Engineer: The target is the ferrous iron transporter FeoA-like domain-containing protein from Pseudomonadota.

Target sequence: MEKNKDLEISLLDAPVGAVVDLVSWGSLSQEDIRKLTDVGIYLDLPLTVSSVTISGPVVVAISNVHVAIGRPVAKELKVLWNKEVDE

Starting minibinder: MKKDLKPLKKLKVEIELLENNKVIYKVIIDADYYEFDKDAYISFVKIDGKEYPLYLINGIPFLKEDENGVSASIGNIVKLYDGDEYRIRLLN

Predicted complex (target, then binder):
Amino acid sequence: MEKNKDLEISLLDAPVGAVVDLVSWGSLSQEDIRKLTDVGIYLDLPLTVSSVTISGPVVVAISNVHVAIGRPVAKELKVLWNKEVDE
Amino acid sequence: MKKDLKPLKKLKVEIELLENNKVIYKVIIDADYYEFDKDAYISFVKIDGKEYPLYLINGIPFLKEDENGVSASIGNIVKLYDGDEYRIRLLN
């Protein structure tokens, strides 16, 4: 079994600075999915976690764009986090 | 510190609604900013009769409709999910 598989976690659990790949909308409604795609968030998009706040939104960076995602939405988003990208 | 229990700043916020890179609506609002996390501030601003949370996180403004809201920012230009773009300026 290879040890270079990515970890699948909620976006809400990703550490600041992590580069993650969005792989699932989780249980989001079609309305919430449309809200995300309207601002440039899609499956298989690499996201950089810019900020995680205790009670407010999660902020991700896509190039020079920052997207603030409310916590209930961020909780449902599943991302792959590769801790050892250099290996 | 007593600043952690009170509004951190009382600032004027200029909010401009943009359409095709033209300002079609502008309001200047007195805002109280409350720090809720490290380098994370929230205010509540009223635009056209509706109240919105305005976040300032690591110096970047975000305007959201509700707790589930999503907004994108390039510098001080904030785009809501419905396509509306706002330019947010913190005035002295």

Analyst: Every structure and binding outcome here is predicted from a modelled interface, not measured.

Engineer: Does the binder mutant with D37->T and S71->I hold the target more tightly?

Analyst: Seemingly not; its predicted grip loosens greatly. In the starting design, our incumbent, binder D37 rests against target T53 and I54 and hydrogen-bonds to the I54 backbone, while binder S71 pairs backbones with target A68. The mutant has no reliable pose, so neither mutation can be singled out.

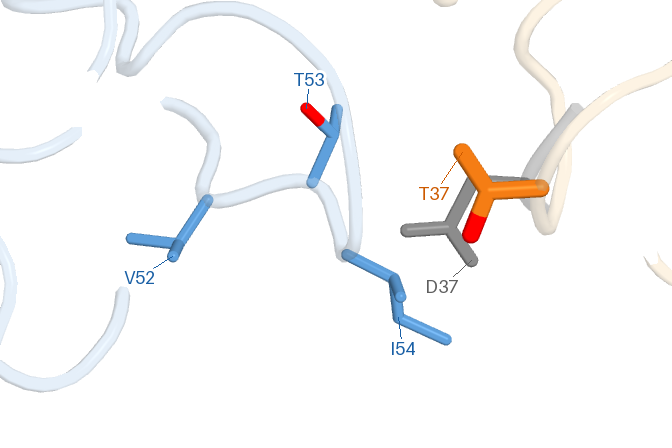
D37->T, overlaid on the earlier pose near target V52, T53 and I54, with the old side chain gray, the new one orange and target residues blue. Throughout, dashed lines are the polar contacts of just the one model drawn; a bond that most other predictions lack is treated as absent in the text.

Engineer: Against the incumbent, do F62->S and N68->L improve binding?

Analyst: No, predicted binding declines sharply, and the pose is uncertain. Binder F62 covers target V59, H66, V67 and A68, and binder N68 meets target P72. Small, polar serine probably cannot replace the ring's broad nonpolar surface.

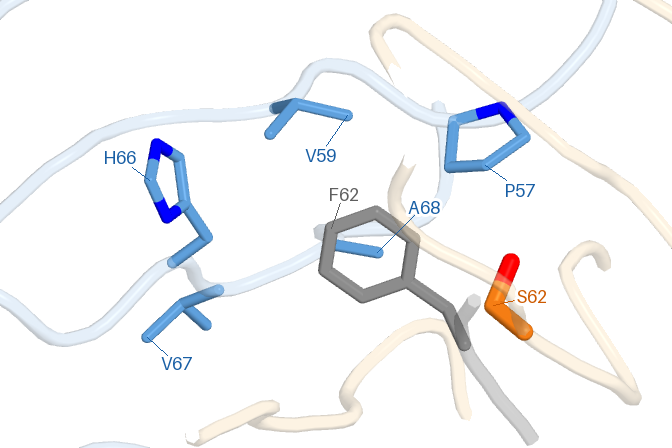
F62->S beside target P57, V59, H66, V67 and A68.

Engineer: What would you expect from N58->H together with F62->S and N68->L?

Analyst: Probably much weaker binding, again without a dependable pose. Binder loop residue N58 originally hydrogen-bonds to target S51, and histidine there does not rescue the other two mutations.

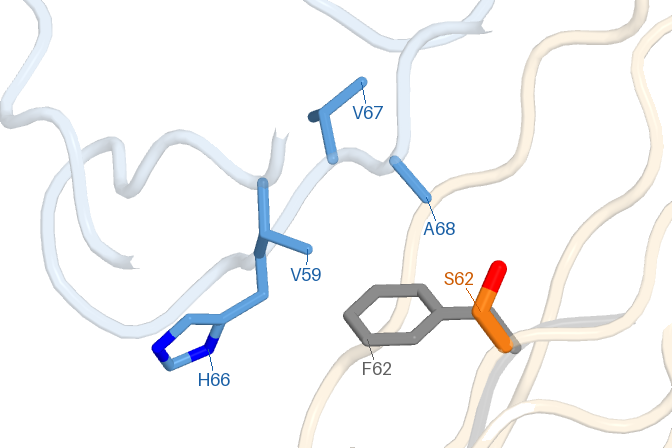
F62->S with target V59, H66, V67 and A68.

Engineer: Do I57->M, N68->S, V70->Y and S71->Y tighten the hold?

Analyst: Seemingly not; the modelled hold is far looser, with no clear placement. Binder I57 lies against target P57 and V59, and binder V70 against target L36. Two tyrosines may crowd the binder strand that pairs with the target.

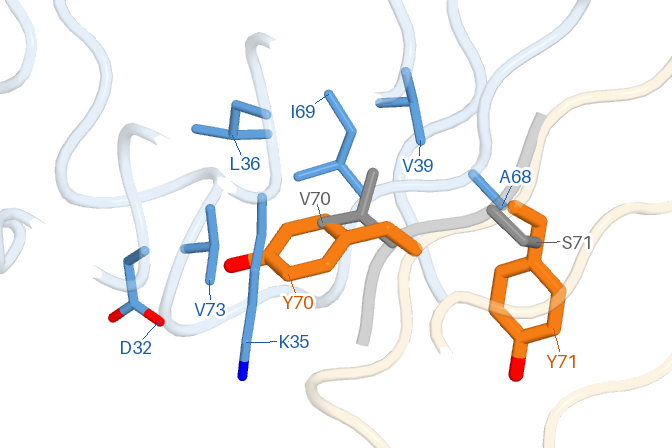
V70->Y and S71->Y near target K35, L36, V39, A68 and I69.

Engineer: Does the mutant with Y55->L, K64->L, V70->M and S73->L bind better than the incumbent?

Analyst: No, predicted binding declines. Binder L55 still meets target P57, and binder L73 keeps the backbone bond to target H66. Binder position 64 loses its glancing contacts, while M70 reaches beyond target L36 to K35, V67 and I69. These contacts do not explain the decline.

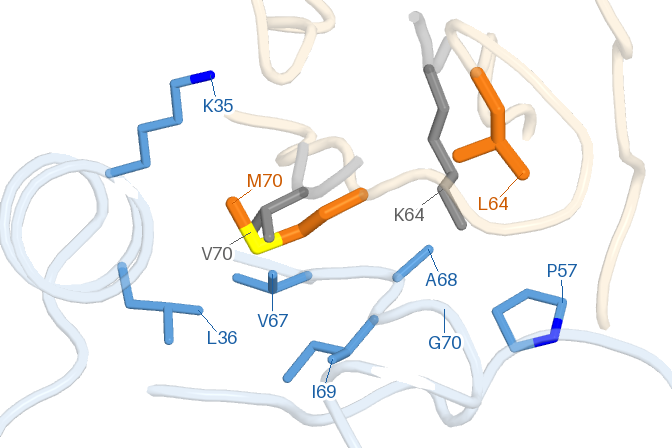
V70->M and K64->L near target K35, L36, P57, V67 and I69.

Engineer: What should I57->H, E67->F, N68->L and A72->F do to binding?

Analyst: Probably weaken it greatly; no convincing pose is predicted. Histidine brings polarity to the nonpolar patch at target P57 and V59, and phenylalanine may not fit where binder A72 meets target V39. Binder E67 only grazes target G70 in the incumbent.

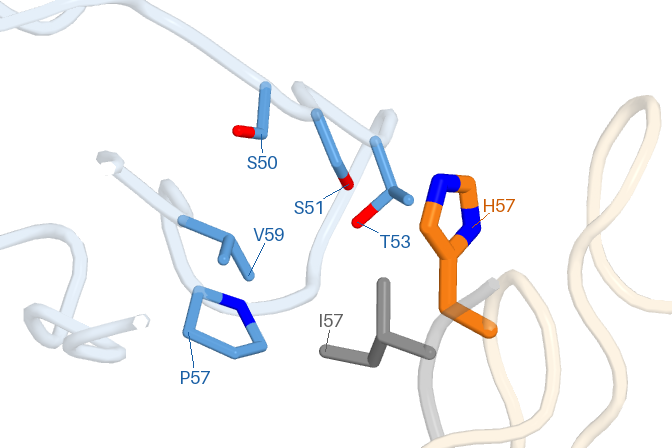
I57->H among target S50, S51, T53, P57 and V59.

Engineer: Is the grip tighter with D37->K, I57->N, N68->V and S71->H?

Analyst: Seemingly not; it is predicted to be far looser, with the pose unresolved. Reversing the charge beside target I54 and putting an amide against target P57 and V59 could both contribute.

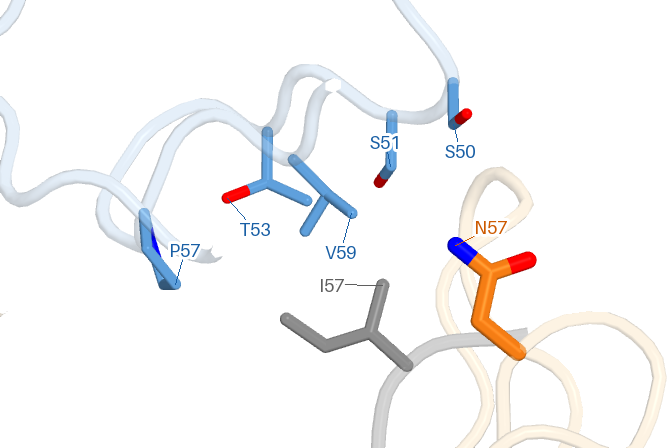
I57->N among target S50, S51, T53, P57 and V59.

Engineer: Do D37->G, N58->T, F62->I and S73->A improve on the incumbent?

Analyst: No, computed binding falls steeply, leaving no trustworthy pose. Plausibly, glycine gives up the contacts with target T53 and I54, while isoleucine covers less of the target strand around V67 than the ring does.

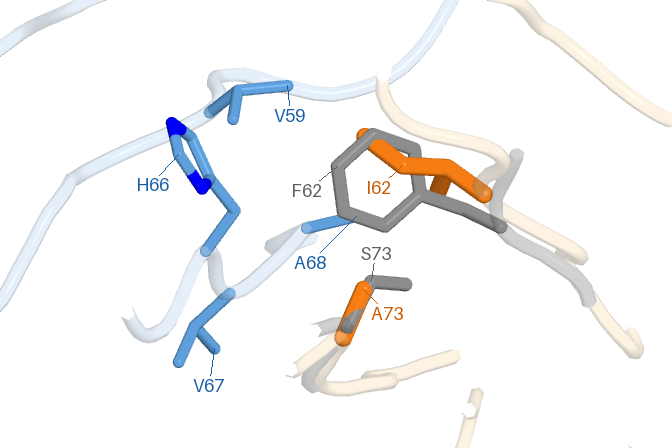
F62->I and S73->A beside target V59, H66, V67 and A68.

Engineer: What do you expect from S73->A and Y81->A?

Analyst: Probably stronger binding, and that prediction makes this the incumbent. Binder A73 retains the backbone bond to target H66, which needs no serine hydroxyl, and binder A81 still touches target K35. The contacts alone do not account for the gain.

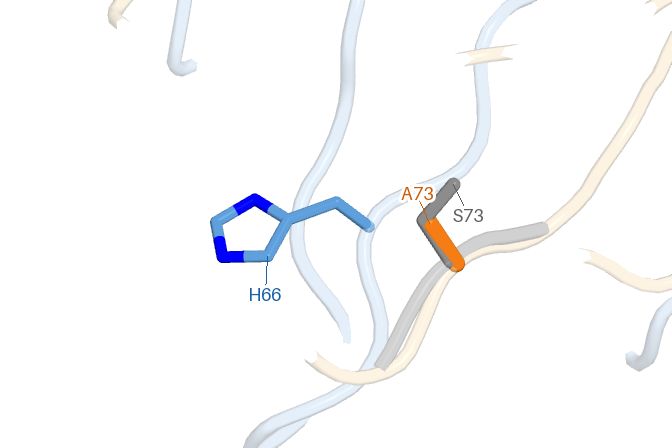
S73->A next to target H66.

Engineer: Does adding P7->F, K64->L and N68->S give a tighter hold?

Analyst: Seemingly yes, by prediction, and all three carry forward. Binder S68 stays against target P72 and adds a backbone hydrogen bond to target K35, which may help. Binder L64 only brushes the target, like the lysine before it, and position 7 makes no lasting contact.

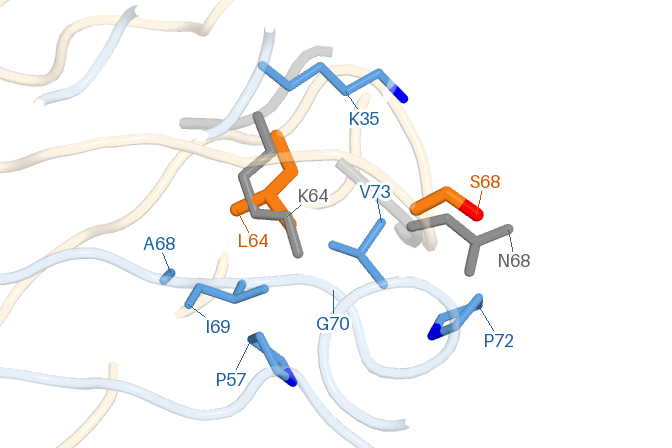
N68->S and K64->L near target K35, P57, A68, G70 and P72.

Engineer: Compared with that incumbent, do P53->N and L90->Q improve binding?

Analyst: Yes, predicted binding improves, and both are kept. Neither binder position steadily touches the target before or after, and binder S68 loses its packing against target P72, so the contacts offer no explanation.

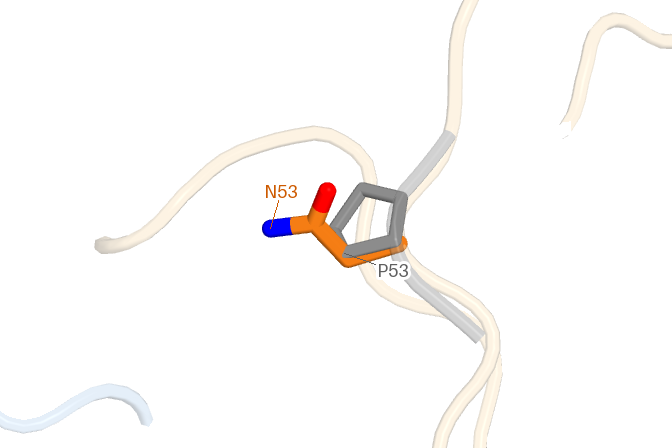
P53->N, with no target residue close enough to draw.

Engineer: How would I60->Y, F62->M and A81->N affect binding?

Analyst: They are expected to weaken it. Binder Y60 loses the contact with target H66, and binder M62 keeps only target A68. Binder N81 and S68 gain hydrogen bonds to target K35, apparently too little to repay the lost packing.

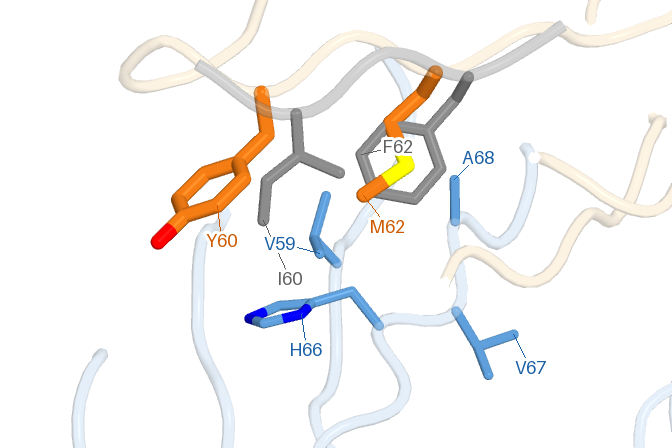
F62->M and I60->Y beside target V59, H66, V67 and A68.

Engineer: Does the mutant with F36->G, L64->P and S68->N hold on more tightly?

Analyst: Seemingly not; its modelled grip loosens greatly. Binder G36 loses target T53 and G56, and binder P64 loses target P57. Proline, lacking a backbone NH, may also distort its strand. Binder N68 regains target P72 and binder N58 bonds to target S51, without compensating.

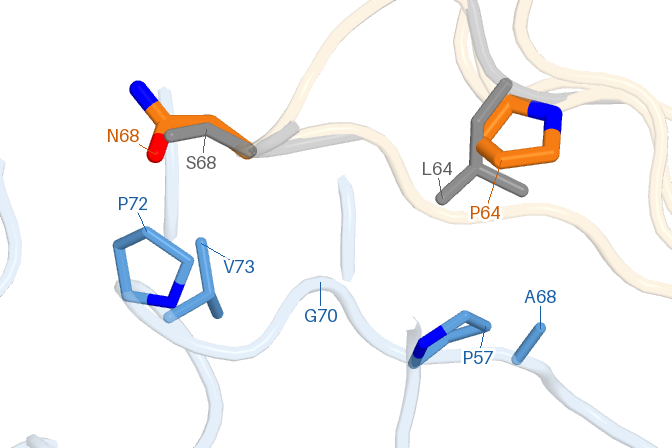
S68->N and L64->P near target P57, A68, G70 and P72.

Engineer: Is binding better than the incumbent's with F36->S, F62->I and S71->N?

Analyst: No, it is predicted to be far worse. Binder S36 trades packing for a backbone bond to target S55. Binder I62 reaches only target A68, to whose backbone binder N71 adds a bond. The new hydrogen bonds seem a poor exchange for two aromatic rings.

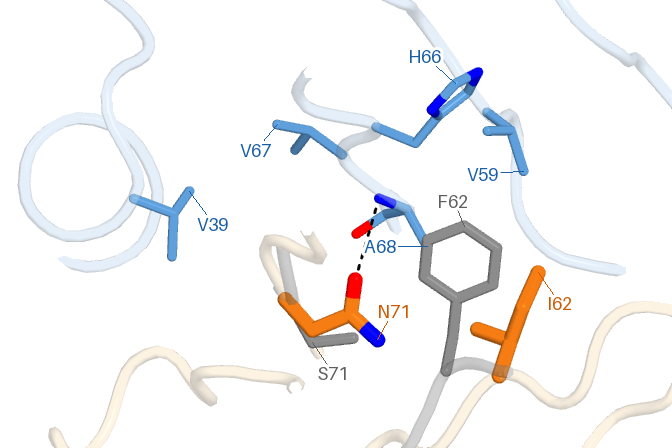
F62->I and S71->N near target V39, V59, H66, V67 and A68.

Engineer: What would F36->Y, S71->A, I74->D and Y86->F do?

Analyst: They are expected to strengthen binding, giving a new incumbent. Binder Y36 keeps target G56 and shifts from target T53 to S55. Binder A71 preserves the backbone pairing, D74 still meets target V65, and binder position 86 has no steady contact. Binder S68 regains its bond to target K35, while binder D37 loses packing against target I54. No single mutation can take the credit.

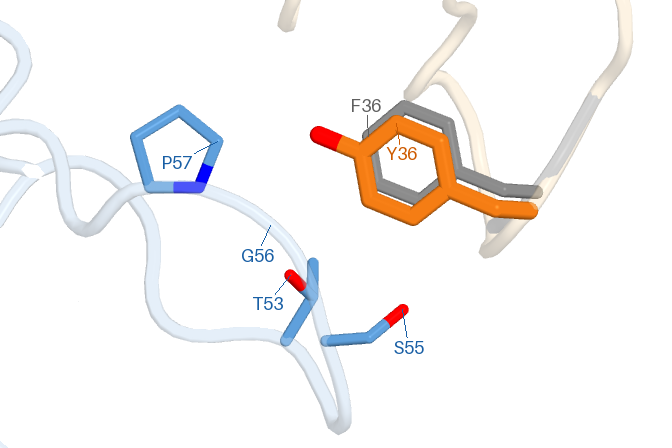
F36->Y beside target T53, S55, G56 and P57.

Engineer: Do D37->G, I42->L and A73->S tighten the grip?

Analyst: Seemingly not; the predicted grip loosens. Binder G37 loses target T53 and the bond to target I54, a plausible cause. Binder S73 keeps its backbone bond, and position 42 stays out of steady contact. Binder Y36 gains a bond to target S55, but binder I57 and D74 slip off target P57 and V65, respectively.

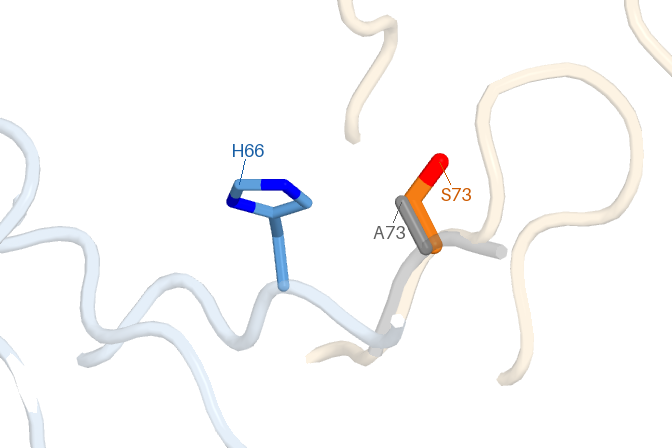
A73->S next to target H66.

Engineer: Against the incumbent, do Y36->R, I60->L, L64->F and E67->D improve binding?

Analyst: No, computed binding drops sharply. Binder R36 adds hydrogen bonds to target S55, and binder F64 adds target A68, while binder L60 and D67 keep their predecessors' contacts. However, binder F62 loses target V67 and binder V70 loses target I69. That disturbed central packing may matter, though it hardly explains so large a drop.

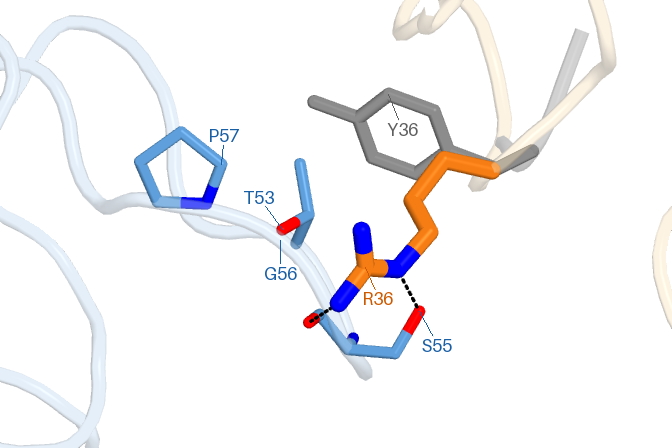
Y36->R beside target T53, S55, G56 and P57.

Engineer: Which design is best overall?

Analyst: The incumbent, carrying P7->F, F36->Y, P53->N, K64->L, N68->S, S71->A, S73->A, I74->D, Y81->A, Y86->F and L90->Q. It is predicted to bind far better than the start, with a confidently modelled interface.

Final sequence: MKKDLKFLKKLKVEIELLENNKVIYKVIIDADYYEYDKDAYISFVKIDGKEYNLYLINGIPFLLEDESGVAAADGNIVKLADGDEFRIRQLN

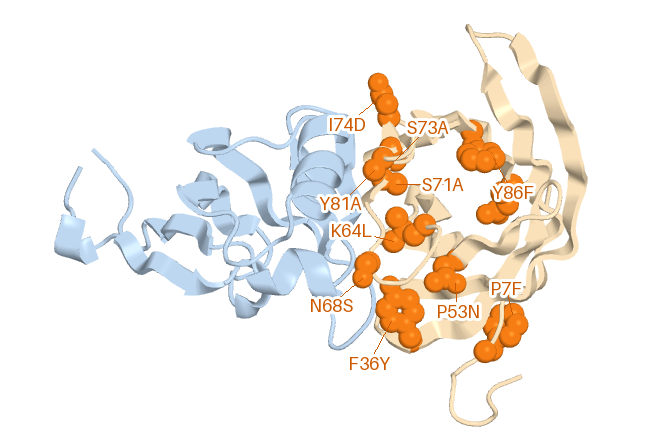
The final complex, with the target pale blue, the binder pale orange and side chains that differ from the start as orange spheres.

Engineer: What does this target want from a binder?

Analyst: The predictions favor backbone pairing of binder G69, A71 and A73 with target G70, A68 and H66, flanked by nonpolar packing. Binder F62 spans target V59 and H66 through A68, supported by binder Y55, I57, I60 and L64, while binder V70 and A72 meet the target helix at L36 and V39. At the target's T53 to G56 loop, they favor an aromatic ring at binder position 36 and aspartate at 37. Small residues at binder 68 and 81 suffice beside target K35.

Because the mutations come in groups, each preference is an inference. The predictions argue against replacing binder F62, I57 or D37, putting bulky side chains at 71 or 72, and trading aromatic packing for extra hydrogen bonds.